Engineer: The target is bacterial 3-dehydroquinate dehydratase: MAAVITGGVNAGAIKKAASLGAGLLELRVDTFTATQPGRLLASFEKLKKITKLPILLTIRSTREGGQAEIPDRERADLYHALIPFADLVDIELSSSGIRKNVVNFAKRAKKRVIVSHHDFESTPGDKKLNKIIESARKAGGDIVKIASMVKTQDDLKRLAGLLCSDDNLIVIGMGPLGKPSRVFFPMLGSLITYGSITGSTAPGQMSLKEMQTELRRYGF

The starting minibinder is: SLEERRRTLREYTRELLELMEEKKEEGGVSEEDLDEFFSTIRSPSLKEIMKELTFYLYGDELGFF

Computed backbone of the complex, before any changes:
């Protein structure tokens, strides 16, 4: 269970995430109010002093639901500066201009790489889903993340099917009809489920407290 | 262990998806087909999880609403 940290490195939010049983912190740097490199570095130095939890670094592109528009050159520079503080890095498959550079740097720094794909409109058919996974692995993804809008039960079935036939996936059904995936897909081997502390960052995202309650209800 | 429970749930879910696909050509899965499937699950907690999952994946198709 990953706690999504937004706005900045906040010791209170991080302490609350740990108390609720988070095993990982996702830092959504695209949501931070202070994005100057020197201030971000100081924030990440502080982060390493206040927690021992693994760190997932994400500077989300606005094409895939990111908050602040950060030009790709600046995103790449921020990844290079911040990756040394992280354990995992998330980069979008669609970030074709910088993805190879970010992936190569993360791998040289001995960090695990998530190559992610977000579709806020629909869930693709099986052929396209499989092609996205193939492409993400070829791009250097140790883990492939698929998050897509669930508009029908068939969409949810196709996403569940991925977990039954493949490994090293994060699979999320977004939106109200996709909400069950956030509890049940971890039970099928989805590697990370995300919970908010201060506010939702994706359609149908649960609070960390709600997610802890639901997972514990099923013995997970 | 949690990993054993995850592996078992993946296996049951795969079986469910296969059952539902096979029954499409026969006009859909029956209540008897589902009762038989669930009877193979010995763990009450895993059976509960699988029934909930079946509801979320197939509830509209099966007329549970």
């Amino acid at each position: 269970m990953a706690a999504v940290i937004t706005g900045g490195v906040n010791a209170g939010a991080i302490k609350k995430a740990a108390s609720l049983g988070a095993g990982l912190l996702e830092l959504r740097v695209d949501t931070f109010t202070a994005t100057q490199p020197g201030r971000l570095l100081a924030s990440f130095e502080k982060l390493k002093k206040i927690t021992k939890l693994p760190i997932l670094l994400t500077i989300r592109s606005t094409r895939e639901g990111g908050q602040a528009e950060i030009p790709d050159r600046e995103r790449a520079d921020l990844y290079h500066a911040l990756i040394p503080f992280a354990d995992l890095v998330d980069i979008e498959l669609s970030s074709s201009g910088i993805r190879k550079n970010v992936v190569n740097f993360a791998k040289r720094a001995k960090k695990r790489v998530i190559v992610s794909h977000h579709d806020f409109e629909s869930t693709p058919g099986d052929k396209k889903l499989n092609k996205i996974i193939e492409s993400a692995r070829k791009a250097g993804g140790d883990i492939v993340k698929i998050a897509s809008m669930v508009k029908t039960q068939d969409d949810l079935k196709r996403l569940a099917g991925l977990l039954c036939s493949d490994d090293n996936l994060i699979v999320i059904g977004m939106g109200p009809l996709g909400k069950p995936s956030r509890v049940f897909f971890p039970m099928l081997g989805s590697l990370i489920t995300y919970g908010s502390i201060t506010g939702s960052t994706a359609p149908g995202q649960m609070s960390l407290k709600e997610m802890q309650t639901e997972l514990r209800r099923y013995g997970f | 262990s949690l990993e054993e429970r995850r592996r078992t749930l993946r296996e049951y879910t795969r079986e469910l998806l296969e059952l539902m696909e096979e029954k499409k050509e026969e006009g859909g899965v029956s209540e008897e087909d589902l009762d038989e499937f669930f009877s193979t699950i010995r763990s009450p907690s895993l059976k509960e999880i699988m029934k909930e999952l079946t509801f979320y994946l197939y509830g509209d198709e099966l007329g549970f609403f």

All structures and binding outcomes here are computed, not measured.

The binder's Leu53, in helix 3, rests against the target's Phe184 and Leu188. Would you expect Leu53Met to loosen its hold?

Analyst: No, the predicted hold is about the same. Methionine reaches both residues, so either hydrophobic side chain seems to serve, despite small shifts in neighboring contacts. The starting design remains the reference.

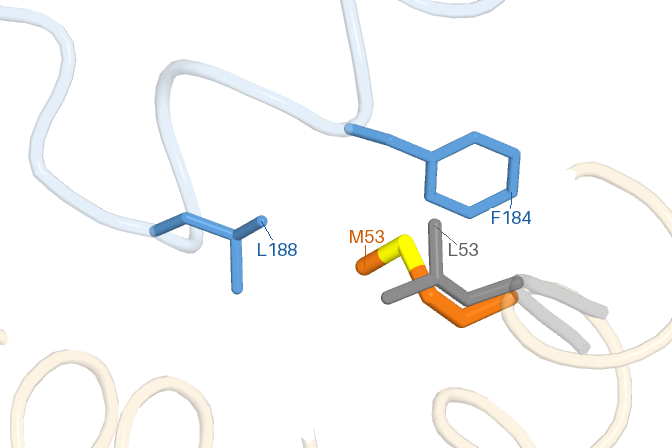
Leu53Met beside the target's Phe184 and Leu188, with the old side chain gray, the new one orange and target residues blue. The close-ups each come from a single predicted structure, whose polar contacts are dashed; the text follows the consensus of the predictions, so the two can differ.

Engineer: Arg5, in binder helix 1, hydrogen-bonds to the target backbone at Tyr218 and Gly219 and lies against Phe220. Determine whether predicted binding rises after Arg5Leu.

Analyst: No, it falls. Leucine still meets Phe220, but its side chain cannot donate hydrogen bonds, which probably explains the drop. Arg5 stays.

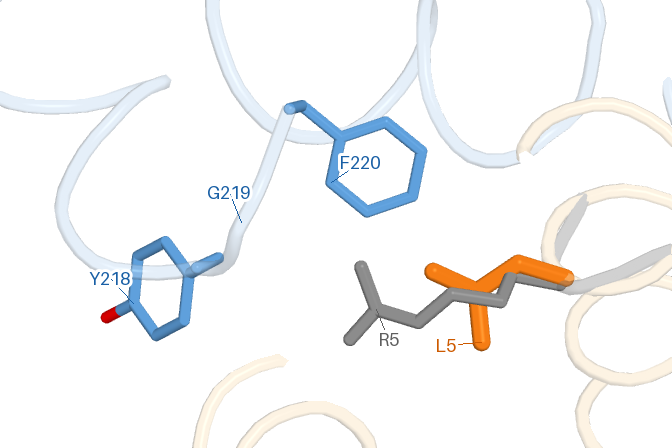
Arg5Leu with the target's Tyr218, Gly219 and Phe220.

Engineer: Glu31, in binder helix 2, makes no consistent contact with the target. Could Glu31Lys boost binding?

Analyst: No, predicted binding stays level. Lysine finds no partner either, so the charge reversal is probably too remote to matter. It isn't kept.

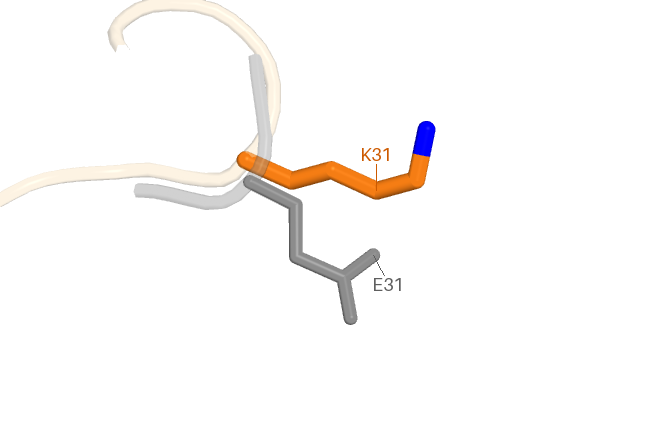
Glu31Lys, with no target residue near enough to draw.

Engineer: Leu57, in binder helix 3, nestles against the target's Leu156, Lys157 and Ala160. Can you tell me whether Leu57Tyr improves or worsens binding?

Analyst: It greatly worsens predicted binding, and Leu57 stays. The mutant cannot be placed reliably on the target, so its contacts are unknown. Possibly the bulky ring overfills a space suited to leucine.

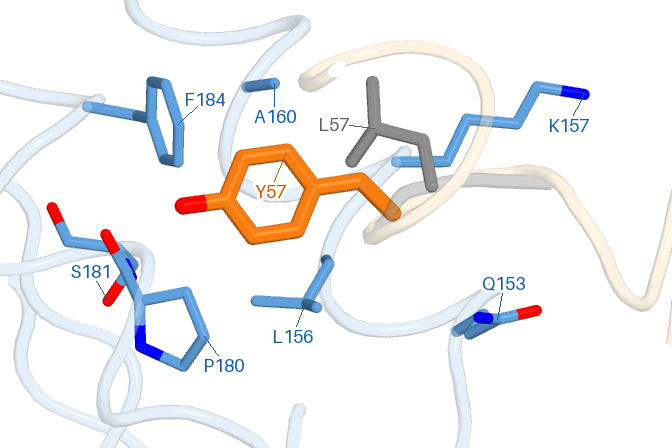
Leu57Tyr amid target residues including Leu156, Lys157, Ala160 and Phe184.

Engineer: Back to binder Arg5, with its bonds to the target backbone and its Phe220 contact. Label Arg5Tyr as gain, loss or neutral.

Analyst: A large predicted loss, so it is dropped. Tyrosine touches Phe220 but forms none of those bonds, and the binder's Leu9 loses Phe220. The ring may displace its neighbor as well as giving up arginine's anchoring.

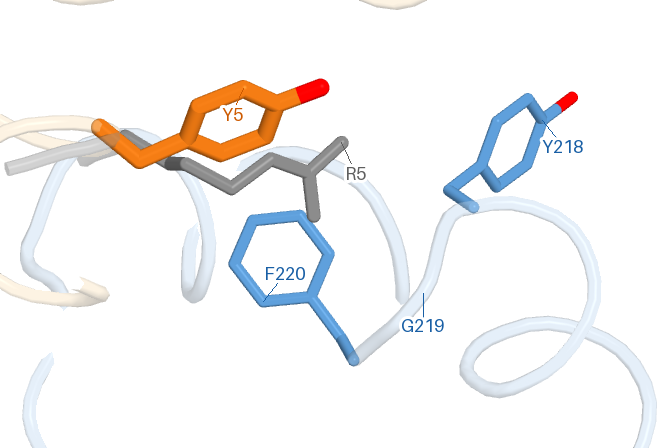
Arg5Tyr with the target's Tyr218, Gly219 and Phe220.

Engineer: Tyr58, at the end of binder helix 3, leans on the target's Lys157. Would you expect Tyr58Arg to loosen the hold?

Analyst: No, it tightens the predicted hold, and this mutant becomes the reference. Arginine itself only grazes the target's Gln153, and binder Phe55, Tyr56 and Gly59 lose their backbone hydrogen bonds to that residue. But helix 1 engages further: Leu17 meets the target's Ala160, Met20 meets Lys157, and Lys24 forms a salt bridge with Asp154. The benefit looks indirect, perhaps because removing the ring lets that helix settle closer.

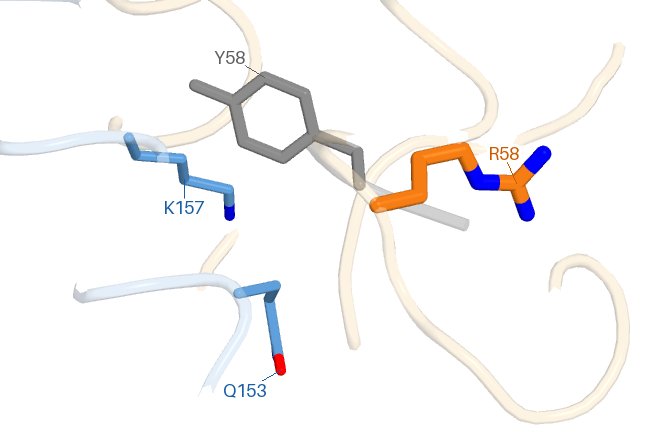
Tyr58Arg with the target's Gln153 and Lys157.

Engineer: In this reference, Arg5 still bonds to the target's Tyr218 and Gly219 backbone and touches Phe220. Determine whether binding rises after Arg5Leu now.

Analyst: No, it is again predicted to fall. Leucine retains only Phe220, which the binder's Arg6 no longer touches. Hydrophobic contact alone seems insufficient here, so Arg5 stays.

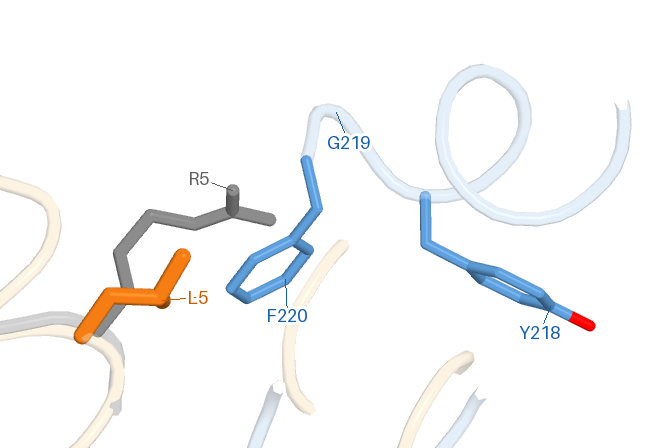
Arg5Leu beside the target's Tyr218, Gly219 and Phe220.

Engineer: Lys24, in binder helix 1, pairs with the target's Asp154. Could Lys24Arg boost binding?

Analyst: No, binding is expected to stay level. Arginine preserves the salt bridge but also sits near the target's positively charged Lys157, which may offset any advantage. The reference keeps lysine.

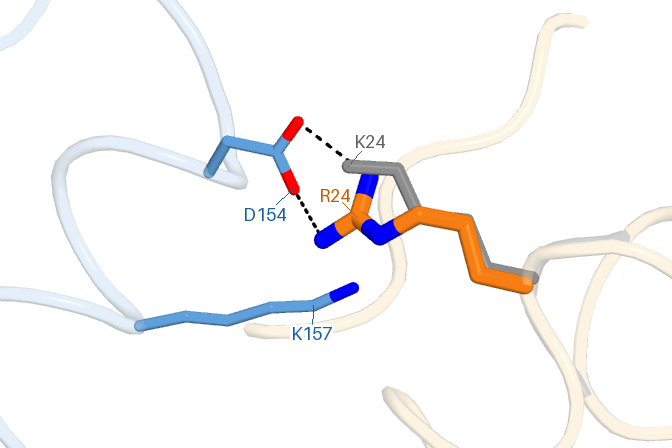
Lys24Arg with the target's Asp154 and Lys157.

Engineer: Glu52, in binder helix 3, lies against the target's Phe184 and Tyr218. Can you tell me whether Glu52Ile improves or worsens binding?

Analyst: It worsens predicted binding and is discarded. Isoleucine touches the same rings, while the distant bridge from binder Lys24 to target Asp154 disappears. The local contacts don't explain this, though a side chain branched so near the backbone might nudge the binder out of position.

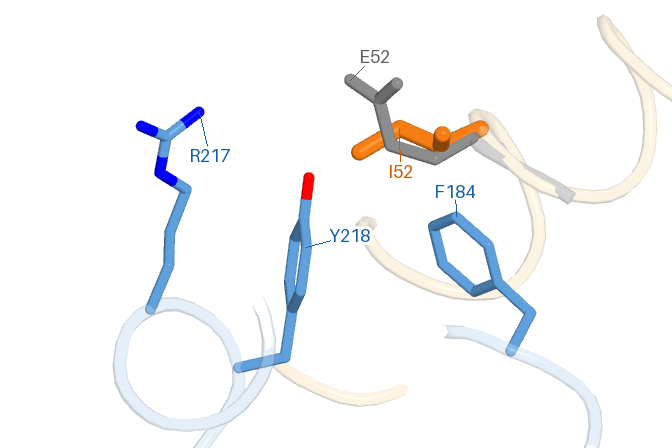
Glu52Ile with the target's Phe184, Arg217 and Tyr218.

Engineer: Take the same Glu52, against the target's Phe184 and Tyr218. Label Glu52His as gain, loss or neutral.

Analyst: A predicted gain, making this the reference, with Arg58 retained. Histidine keeps both contacts and adds a hydrogen bond to Tyr218. Its polar ring probably suits this aromatic patch by packing and bonding at once, which isoleucine cannot do.

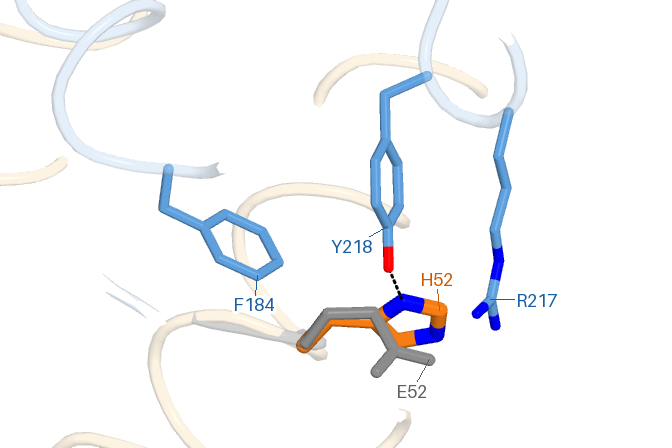
Glu52His with the target's Phe184, Arg217 and Tyr218.

Engineer: Tyr56, in binder helix 3, covers the target's Pro180 and Phe184. Would you expect Tyr56Val to loosen the hold?

Analyst: No, the modelled hold barely changes. Valine touches both and makes a backbone hydrogen bond to the target's Gln153, while binder Leu62 reaches Phe184. These additions may compensate for the smaller side chain. The reference keeps tyrosine.

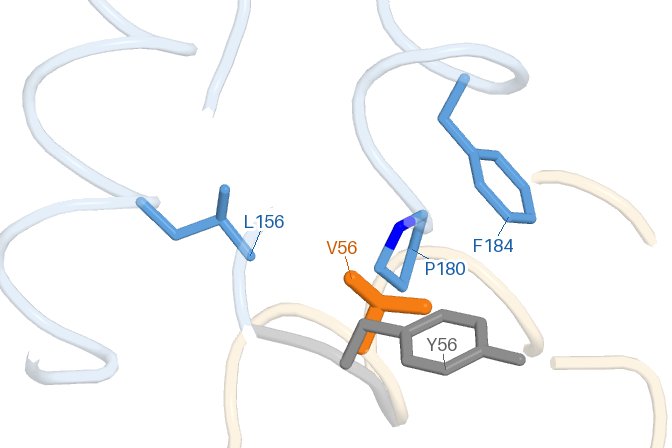
Tyr56Val with the target's Leu156, Pro180 and Phe184.

Engineer: Ile49, also in helix 3, fits against the target's Phe184, Met187 and Tyr218. Determine whether binding rises after Ile49Met.

Analyst: No, predicted binding falls, so Ile49 stays. Methionine keeps Tyr218 but trades Phe184 and Met187 for Phe220. Binder Arg5 loses both Phe220 and its bond to Gly219, suggesting that the longer side chain intrudes on that anchor.

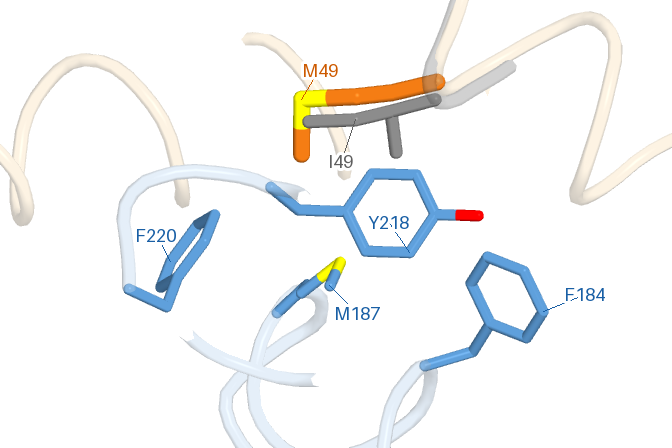
Ile49Met with the target's Phe184, Met187, Tyr218 and Phe220.

Engineer: With His52 present, binder Lys24 still pairs with the target's Asp154. Could Lys24Arg boost binding here?

Analyst: No, predicted binding stays level again. The salt bridge persists, as does the nearness to the target's Lys157. Either positive residue seems adequate, and lysine remains.

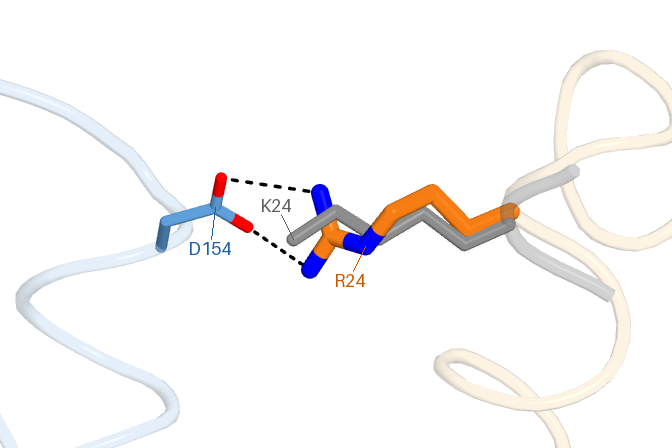
Lys24Arg with the target's Asp154.

Engineer: Gly59, in the loop after binder helix 3, just brushes the target's Gln153. Can you tell me whether Gly59Ala improves or worsens binding?

Analyst: It worsens predicted binding, so glycine stays. Alanine also only brushes Gln153, and binder Asp60 gains contact with it, so the contacts offer no explanation. The turn may need a backbone shape that glycine adopts more easily.

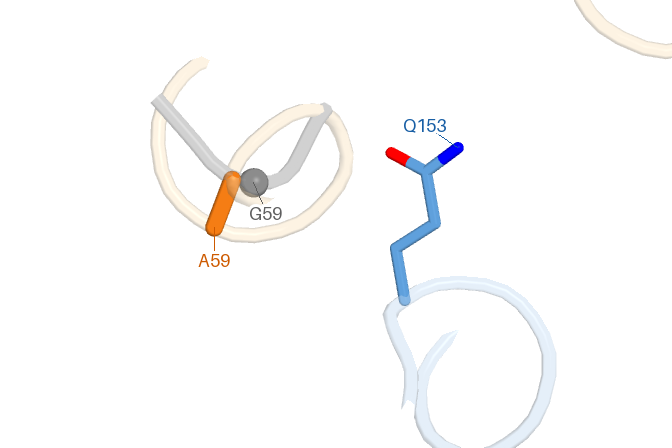
Gly59Ala with the target's Gln153.

Engineer: Ser45, in binder helix 3, has no lasting target contact. Label Ser45Arg as gain, loss or neutral.

Analyst: Neutral in the predictions, and it isn't kept. Arginine lies against the target's Tyr218 and hydrogen-bonds to its backbone, but binder Arg5 loses its own bond there. One donor appears simply to replace another.

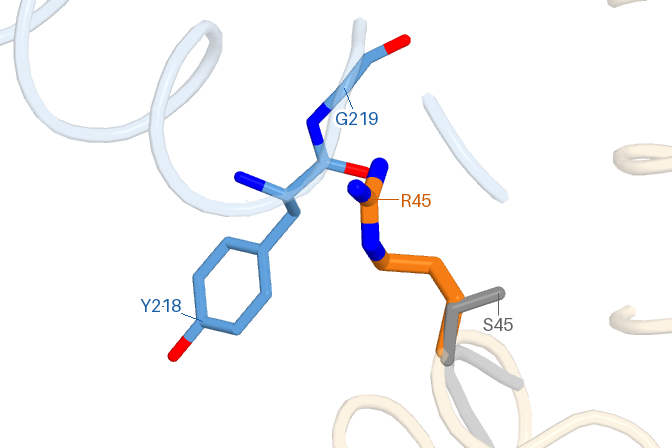
Ser45Arg with the target's Tyr218 and Gly219.

Engineer: Which design comes out best overall?

Analyst: Glu52His/Tyr58Arg, which has a confidently modelled interface and is predicted to bind far better than the start. Its sequence is: SLEERRRTLREYTRELLELMEEKKEEGGVSEEDLDEFFSTIRSPSLKEIMKHLTFYLRGDELGFF

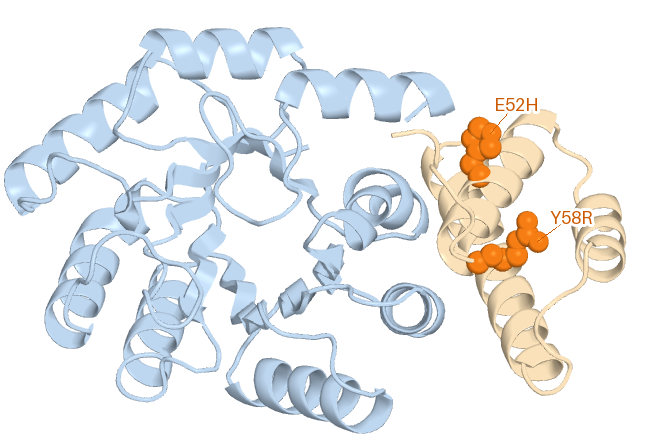
The final complex, with the target pale blue, the binder pale orange and the substituted side chains as orange spheres.

Engineer: What does this target want from a binder?

Analyst: The predictions favor a hydrophobic center flanked by polar anchors. In binder helix 1, Arg5 grips the target backbone at Tyr218 and Gly219. Arg6, Arg10 and Arg14 also bond to target backbone, and Arg10 pairs with Asp167, though these positions weren't varied. Further along, Leu17 and Met20 cover the target's Lys157, and either lysine or arginine at 24 complements Asp154.

Around the target's Phe184, they favor isoleucine at binder position 49, histidine at 52 to bond with Tyr218, and hydrophobic side chains at 53 and 56, where there is some latitude. Binder Phe65, also unvaried, joins that patch. Beside the target's Leu156 and Lys157, keep leucine at 57 and arginine rather than tyrosine at 58, followed by glycine at 59.

Avoid leucine or tyrosine at 5, methionine at 49, isoleucine at 52, tyrosine at 57 and alanine at 59, and expect little from a new hydrogen bond that displaces an existing one.